# Editing a minibinder against a Rhodococcus exonuclease domain-containing protein

The target is an exonuclease domain-containing protein from Rhodococcus.

Target sequence, which may cover just one domain: MTSTQTSPQQWARGMLVPGRAAVLDVESTNLDGSIIEICVLDAATGNPLLDTLVDPGDVPMHPDAYAVHGIALADLIGAPGWSTVHQALIAVTTGRVTLSYHSEFDRGRVLHDCARHGLDPAHLADPEMWGCIMRMRSQAEGTEKSIRLDGGHRARSDAAAARTVLLGIAEGTSAPSTTVDPATTSHLPL

Starting minibinder sequence: MDREQIGEYTLEEVEDDGRVYLQLEGPGVIIRLPYPPDDEEESEPVRRILREIVEAWERRRRRRR

Computed backbone of the complex, before any changes:
């Protein structure tokens, strides 16, 4: 018997090997706009590798984006610009697969800002260096529908929520995030 | 292990699982970058990046006063 496919569970377990992957989330000025917040977590540990606001420069903030994340342009004055943050992003993602909940969105924002600043996106331009947690979640749950992330509207909380989904896939628990009691541990007679 | 305090921000060499990192931590920012101390060509940019970030945040905090 031969298998040429990695199950979502096997994929997620592989991504959780120490040093293998990072979980990224961004907030932006618009769906097609510039990054204003970025968080990158070590996938195995959940520890932040990068967590910062980004000053996008003279870029308008779309009201719908503001309604989601609550970050005003005034809050971004004095934050590091993309050219500085980009260097840190490359450094923390080198040698790792970059995971995000909706990888085409996050990759798109990174490429947009790299192009806008004349910067080399390096390995982040390659979609094979990315992993989409949403897609693997749908496969694990046996659905073709995209499942909405139940996150907190800021990059760190959303990256943490995405990592929680990754952990659930790795455990073989493909149900949506739950606050279900620890019934499994409470049934032990000892 | 070198440690430097810059206002409320700490810049510190940390070791984890045999690898060395340079970590910036403080209000509004946490960054941990791989830091090869025996390779100045690769380590100097790491120091520069983190100092630029802390200087930006320190300027922001001073303006809010």
């Amino acid at each position: 018997m031969t298998s040429t496919q990695t199950s979502p569970q096997q994929w997620a377990r592989g991504m959780l090997v120490p040093g293998r992957a990072a979980v990224l989330d961004v907030e932006s000025t618009n769906l097609d706009g510039s990054i204003i917040e970025i968080c990158v977590l070590d996938a195995a540990t959940g520890n932040p590798l990068l967590d910062t606001l980004v000053d996008p420069g003279d870029v308008p903030m779309h009201p719908d984006a503001y309604a989601v994340h609550g970050i005003a342009l005034a809050d971004l004055i004095g934050a590091p610009g993309w050219s500085t943050v980009h260097q840190a992003l490359i450094a923390v993602t080198t040698g790792r697969v970059t995971l995000s909940y909706h990888s085409e969105f996050d990759r798109g924002r990174v490429l947009h800002d790299c192009a806008r600043h004349g910067l080399d996106p390096a390995h982040l331009a390659d979609p094979e260096m990315w992993g989409c947690i949403m897609r693997m979640r749908s496969q694990a749950e046996g659905t073709e529908k995209s499942i909405r992330l139940d996150g907190g509207h800021r990059a760190r909380s959303d990256a943490a929520a995405a990592r929680t989904v990754l952990l659930g896939i790795a455990e073989g628990t493909s149900a949506p995030s739950t606050t279900v009691d620890p019934a499994t541990t409470s049934h032990l007679p000892l | 292990m070198d440690r430097e305090q810059i206002g409320e921000y700490t810049l510190e060499e940390v070791e984890d699982d045999g690898r060395v990192y340079l970590q910036l931590e403080g209000p509004g920012v946490i960054i941990r970058l791989p830091y090869p101390p025996d390779d100045e060509e690769e380590s100097e940019p790491v120091r520069r990046i983190l100092r630029e970030i802390v200087e930006a945040w320190e300027r922001r905090r001073r303006r809010r006063r």

All structures and binding outcomes here are computed predictions, and none comes from an assay.

## Mutant 1: I31V

The edit I31V, in the binder's fourth strand, is predicted to boost binding greatly. Isoleucine and valine both rest against target L50, so the side chain loses a methyl group but keeps its partner. The contact changes are in the binder helix, where W57 gains a hydrogen bond to target T52 and I53 loses contact with target P80.

One plausible reading is that valine, still β-branched and well suited to a strand, lets the binder settle into a better fit. This mutant becomes the parent.

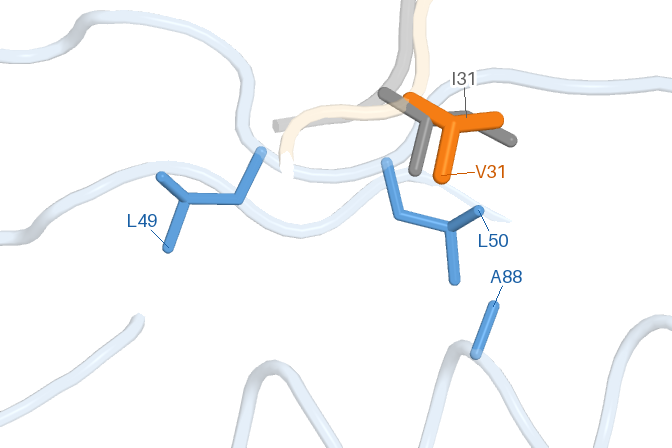
Binder edit I31V, with the old side chain in gray, the new one in orange, and target L49, L50 and A88 in blue. In every panel, a dashed line is a polar contact in that particular model; some don't hold up in repeat predictions, and the text doesn't count them.

## Mutant 2: E52K

Reversing a charge in the binder helix with E52K leaves predicted binding about the same. Glutamate forms a hydrogen bond with target T84, whereas lysine simply lies against that residue. This suggests that neither the hydrogen bond nor the sign of the charge matters much here. The parent keeps E52.

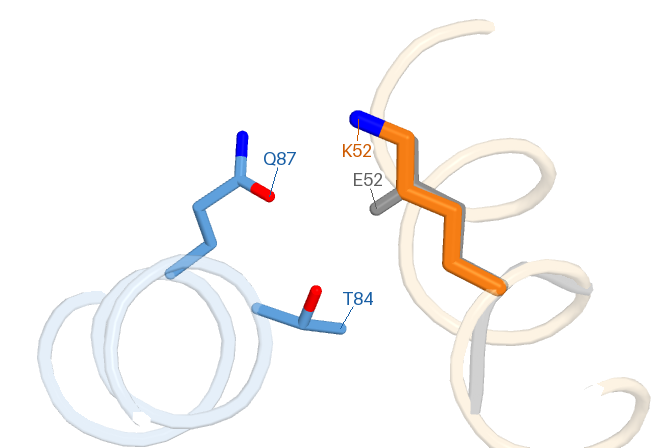
Binder edit E52K beside target T84 and Q87.

## Mutant 3: I49D

I49D, also in the binder helix, is expected to reduce affinity sharply. Isoleucine covers Q87 and A88 on a target helix, while aspartate reaches only Q87. The likely cost is replacing a nonpolar contact with a charged group that prefers to stay in water.

Other contacts shift too. Binder W57 loses its hydrogen bond to target T52, binder R60 its contact with target A79, and binder R64 its salt bridge to target D75. A new hydrogen bond from binder D16 to target N47 and a contact between binder L33 and target V92 do not compensate, and the edit is dropped.

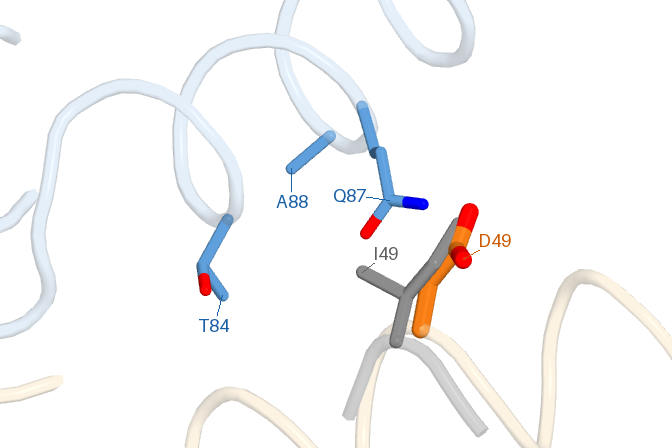
Binder edit I49D with target T84, Q87 and A88.

## Mutant 4: G28Y

With G28Y in a binder loop, predicted binding is much weaker. Glycine only grazes target D51, T52 and L53, and the far larger tyrosine merely brushes D51 and T52. Binder W57 picks up target A79 but loses its hydrogen bond to T52, while binder R60 and R64 lose their links to target A79 and D75, respectively.

Glycine can adopt backbone angles that strain other residues, so the loop may need it to hold its shape. The parent retains G28.

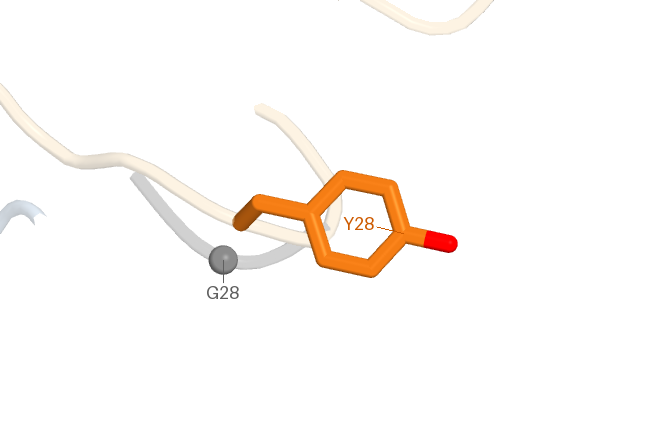
Binder edit G28Y, with no target residue near enough to be drawn.

## Mutant 5: I53V

Shortening a binder helix side chain with I53V is predicted to diminish binding greatly. Isoleucine sits firmly against target T84, valine hardly reaches it, and no other contacts change. The extra methyl group probably fills space at the interface, and valine's lower helix propensity may add to the cost.

The same substitution is favorable at binder position 31, which shows how much its effect depends on the surroundings. I53 stays.

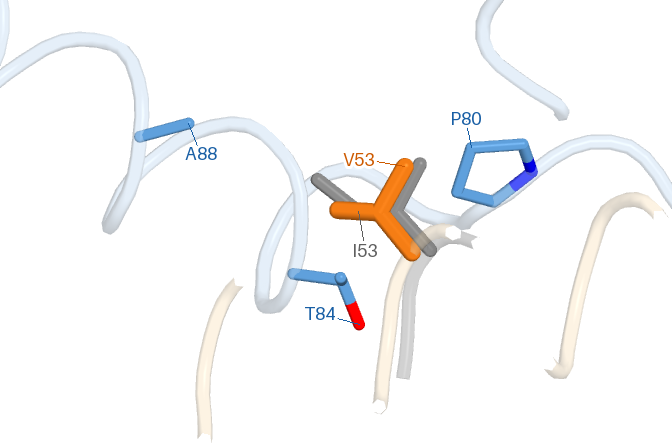
Binder edit I53V with target P80, T84 and A88.

## Mutant 6: I30Y

I30Y, in the binder's fourth strand, is predicted to be tolerated, with no clear gain or loss. Tyrosine preserves both the contact with target P48 and the main-chain hydrogen bond to target D51. It also reaches target L49, though binder R32 stops leaning on that residue, and binder I53 regains target P80.

The ring appears to redistribute contacts without improving the overall fit, so the parent is unchanged.

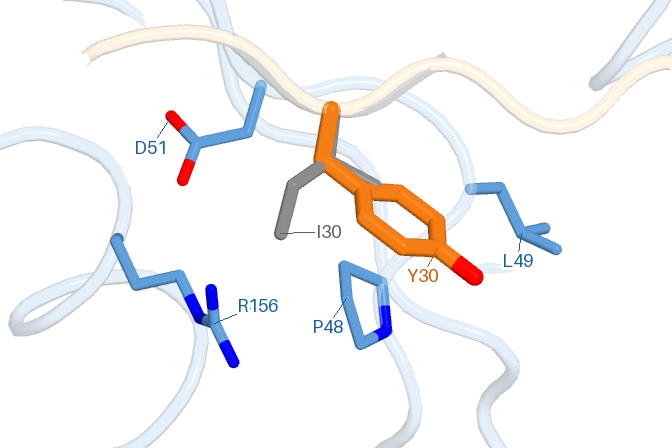
Binder edit I30Y among target P48, L49, D51 and R156.

## Mutant 7: A56Y

The binder helix edit A56Y is predicted to be severely damaging. In the parent, alanine's methyl group nestles against target P80. The mutant cannot be placed reliably on the target, so its contacts are unknown. A reasonable inference is that the helix passes too close to this target loop to leave room for an aromatic ring. Alanine is kept.

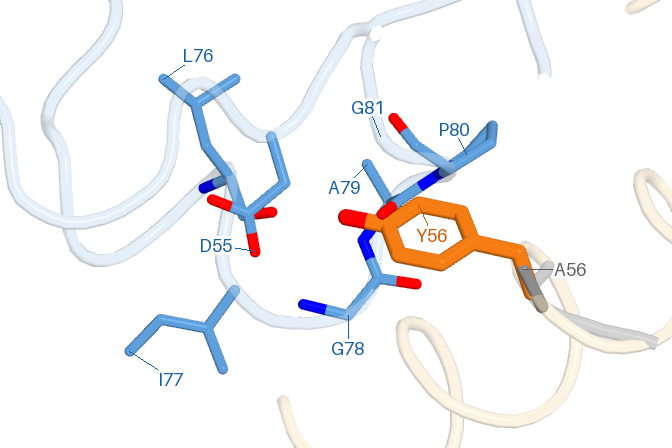
Binder edit A56Y laid onto the parent's pose, with target D55 and the stretch from L76 to G81.

## Mutant 8: I49H

Placing histidine in the binder helix with I49H gives a mutant that is far inferior by the score. Histidine keeps isoleucine's contacts with target Q87 and A88 and even adds a hydrogen bond to Q87. Elsewhere, binder D16 bonds to target N47 and binder W57 meets target A79, but binder W57, R60 and R64 lose the same interactions as in I49D.

Both polar replacements fare badly, which suggests that this position needs an aliphatic side chain to seat the helix. The edit is discarded.

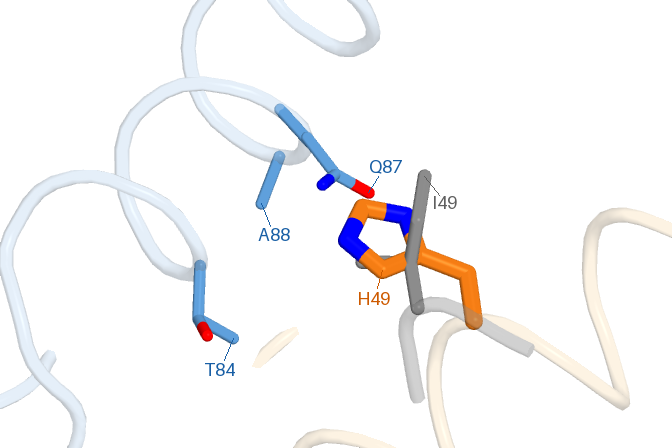
Binder edit I49H with target T84, Q87 and A88.

## Mutant 9: V29F

Predicted binding is far weaker with V29F, in the binder's fourth strand. Valine makes only glancing contact with target D51 and T52, while phenylalanine presses directly on T52. Binder W57 loses its hydrogen bond to that same threonine, and the salt bridge from binder R64 to target D75 also goes.

Binder D16, I30 and W57 gain contacts with target N47, D51 and A79, respectively, yet these apparently come at the expense of a better arrangement. The ring may be crowding the tryptophan out of position. V29 remains in the parent.

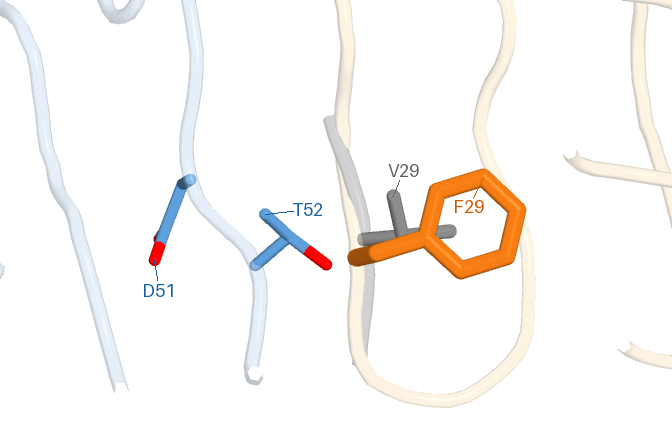
Binder edit V29F next to target D51 and T52.

## Mutant 10: I30R

I30R puts a positive charge on the binder's fourth strand and is expected to reduce affinity substantially. Like isoleucine, arginine touches target P48 and keeps the backbone hydrogen bond to target D51, and binder W57 even gains a packing contact with target T52.

However, the new charge lies close to target R156. Since bulky but neutral tyrosine is tolerated here, repulsion is a likelier explanation than size. The edit is not carried forward.

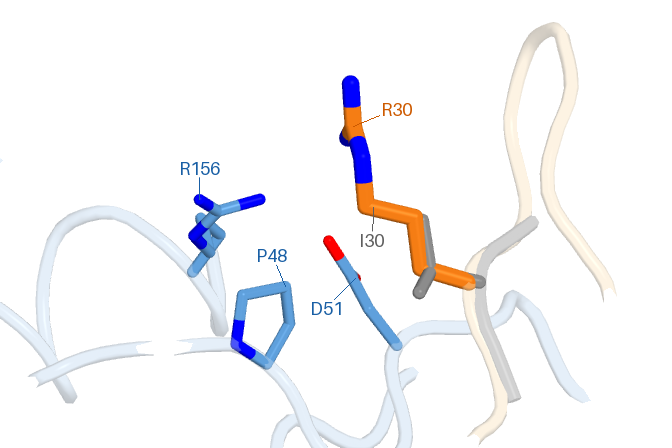
Binder edit I30R with target P48, D51 and R156.

## Mutant 11: R60Y

R60Y, toward the end of the binder helix, is expected to enhance affinity. Arginine donates hydrogen bonds to the backbone of target D75 and I77 and lies along G78 and A79. Tyrosine keeps the bond to the D75 backbone and rests against target D75, G78 and A79. Meanwhile, binder R64 gives up its salt bridge with target D75 and takes over the hydrogen bond to the target's I77 backbone.

The ring probably offers this part of the target a broader, more rigid surface while its hydroxyl still satisfies the backbone. This mutant, carrying I31V and R60Y, becomes the parent.

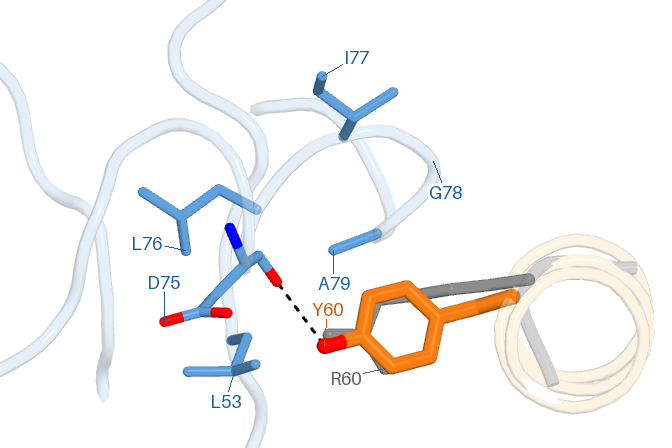
Binder edit R60Y with target L53 and residues D75 to A79.

## Mutant 12: I30T

The binder strand edit I30T is about level with the new parent by the score. Threonine maintains the contact with target P48 and the backbone pairing with target D51. It is β-branched like isoleucine, and main-chain hydrogen bonds need no particular side chain, which may explain why a small polar residue serves equally well. The parent keeps I30.

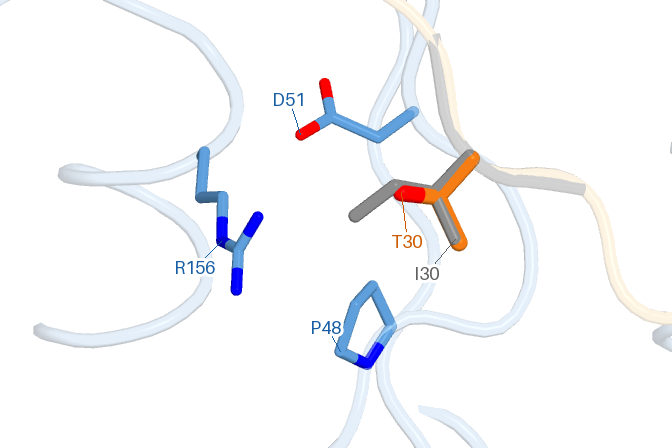
Binder edit I30T with target P48, D51 and R156.

## Mutant 13: I53V

I53V, now made in the binder helix that carries Y60, is predicted to diminish binding steeply. Isoleucine's close contact with target T84 gives way to faint contacts with P80 and T84. Seeing a large penalty in both backgrounds strengthens the inference that this position needs isoleucine's reach. The parent is unchanged.

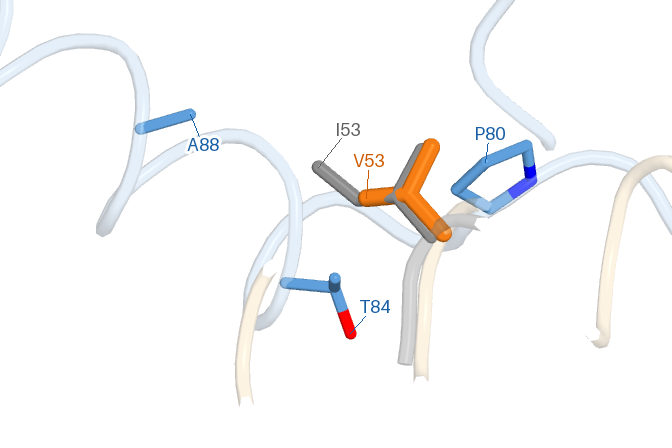
Binder edit I53V near target P80, T84 and A88.

## Mutant 14: L33P

Introducing proline into the binder's fourth strand with L33P is predicted to be tolerated, with little net change. Leucine leans on target A88, whereas proline only skims target A91 and V92.

Proline often disrupts strands because it lacks a backbone NH, but this position lies just past the stretch that pairs with the target, which may spare it. The leucine contact seems dispensable, though with no gain the edit is not kept.

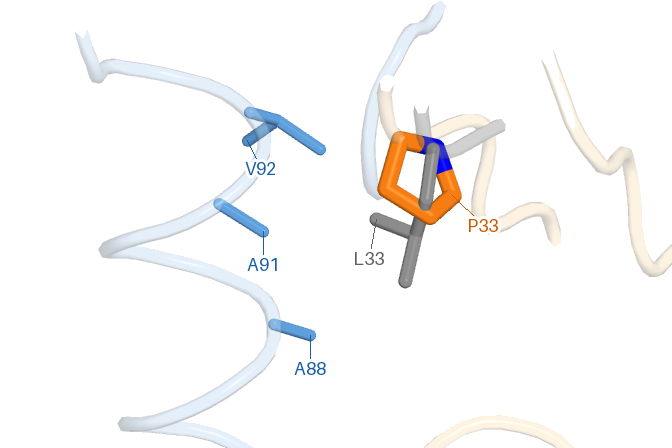
Binder edit L33P with target A88, A91 and V92.

## Mutant 15: E25V

Expected affinity hardly moves with E25V, in the binder's third strand. Neither glutamate nor valine makes a consistent contact with the target, and valine's preference for strands brings no evident benefit. E25 stays.

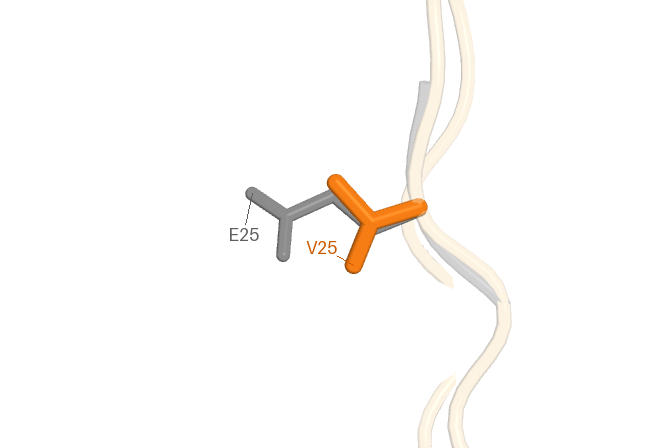
Binder edit E25V, with no target residue close enough to show.

## Mutant 16: E15T

E15T, in the binder's second strand, is neither superior nor inferior by the score. The position has no stable partner on the target before or after the edit, which probably explains why removing its charge matters so little. The parent retains E15.

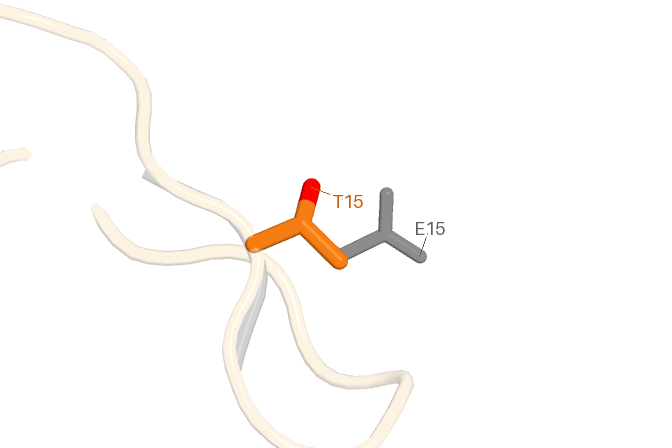
Binder edit E15T, with no target residue within drawing range.

## Mutant 17: D17A

With D17A in a binder loop, predicted binding is essentially unchanged. Aspartate has no lasting interaction with the target, and alanine creates none, so the carboxylate appears unimportant to the interface. The edit is left out.

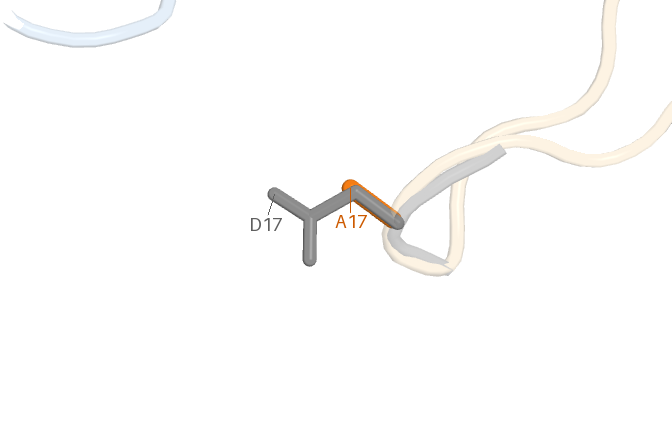
Binder edit D17A, with no target residue near enough to appear.

## The final design

The best design overall is mutant 11, which carries I31V and R60Y. Its predicted binding is far stronger than that of the starting design, and its interface is modelled with confidence.

Final sequence: MDREQIGEYTLEEVEDDGRVYLQLEGPGVIVRLPYPPDDEEESEPVRRILREIVEAWERYRRRRR

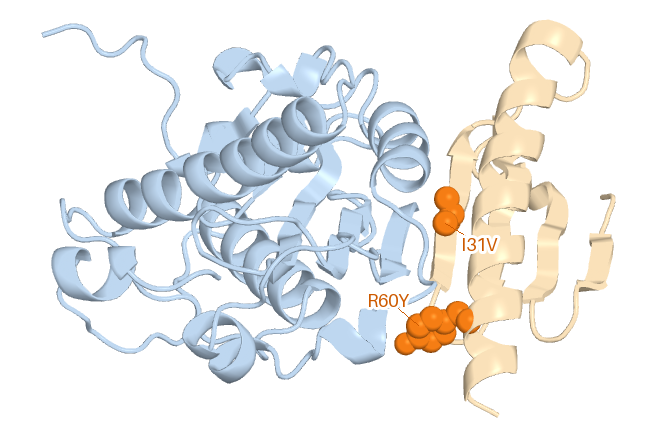
The whole final complex, with the target in pale blue, the binder in pale orange, and the edited binder side chains V31 and Y60 as orange spheres.

## What this target wants from a binder

The predictions favor a binder strand that pairs with the target's strand, through backbone hydrogen bonds from binder positions 30 and 32 to target D51 and L49. Between them, binder position 31 does better with valine than isoleucine against target L50. Binder position 30 accepts isoleucine, tyrosine or threonine beside target P48, but arginine is disfavored, probably because of target R156.

They also favor a closely fitted helix. It has isoleucine at position 49 over target Q87 and A88, isoleucine at 53 against target T84, and a small alanine at 56 facing target P80. Farther along, tyrosine is preferred to arginine at binder position 60, where it combines ring contact with a hydrogen bond to the target backbone. Binder W57 lies against target L53 and P80 and bonds to T52. That bond disappears in several poor mutants, although no edit tests the tryptophan directly.

The changes to avoid, by these predictions, are polar residues at binder position 49, a shorter side chain at 53, and large aromatic rings at 28, 29 or 56. Binder positions 15, 17, 25, 33 and 52 each tolerate the one replacement tried, making them reasonable places to vary the sequence.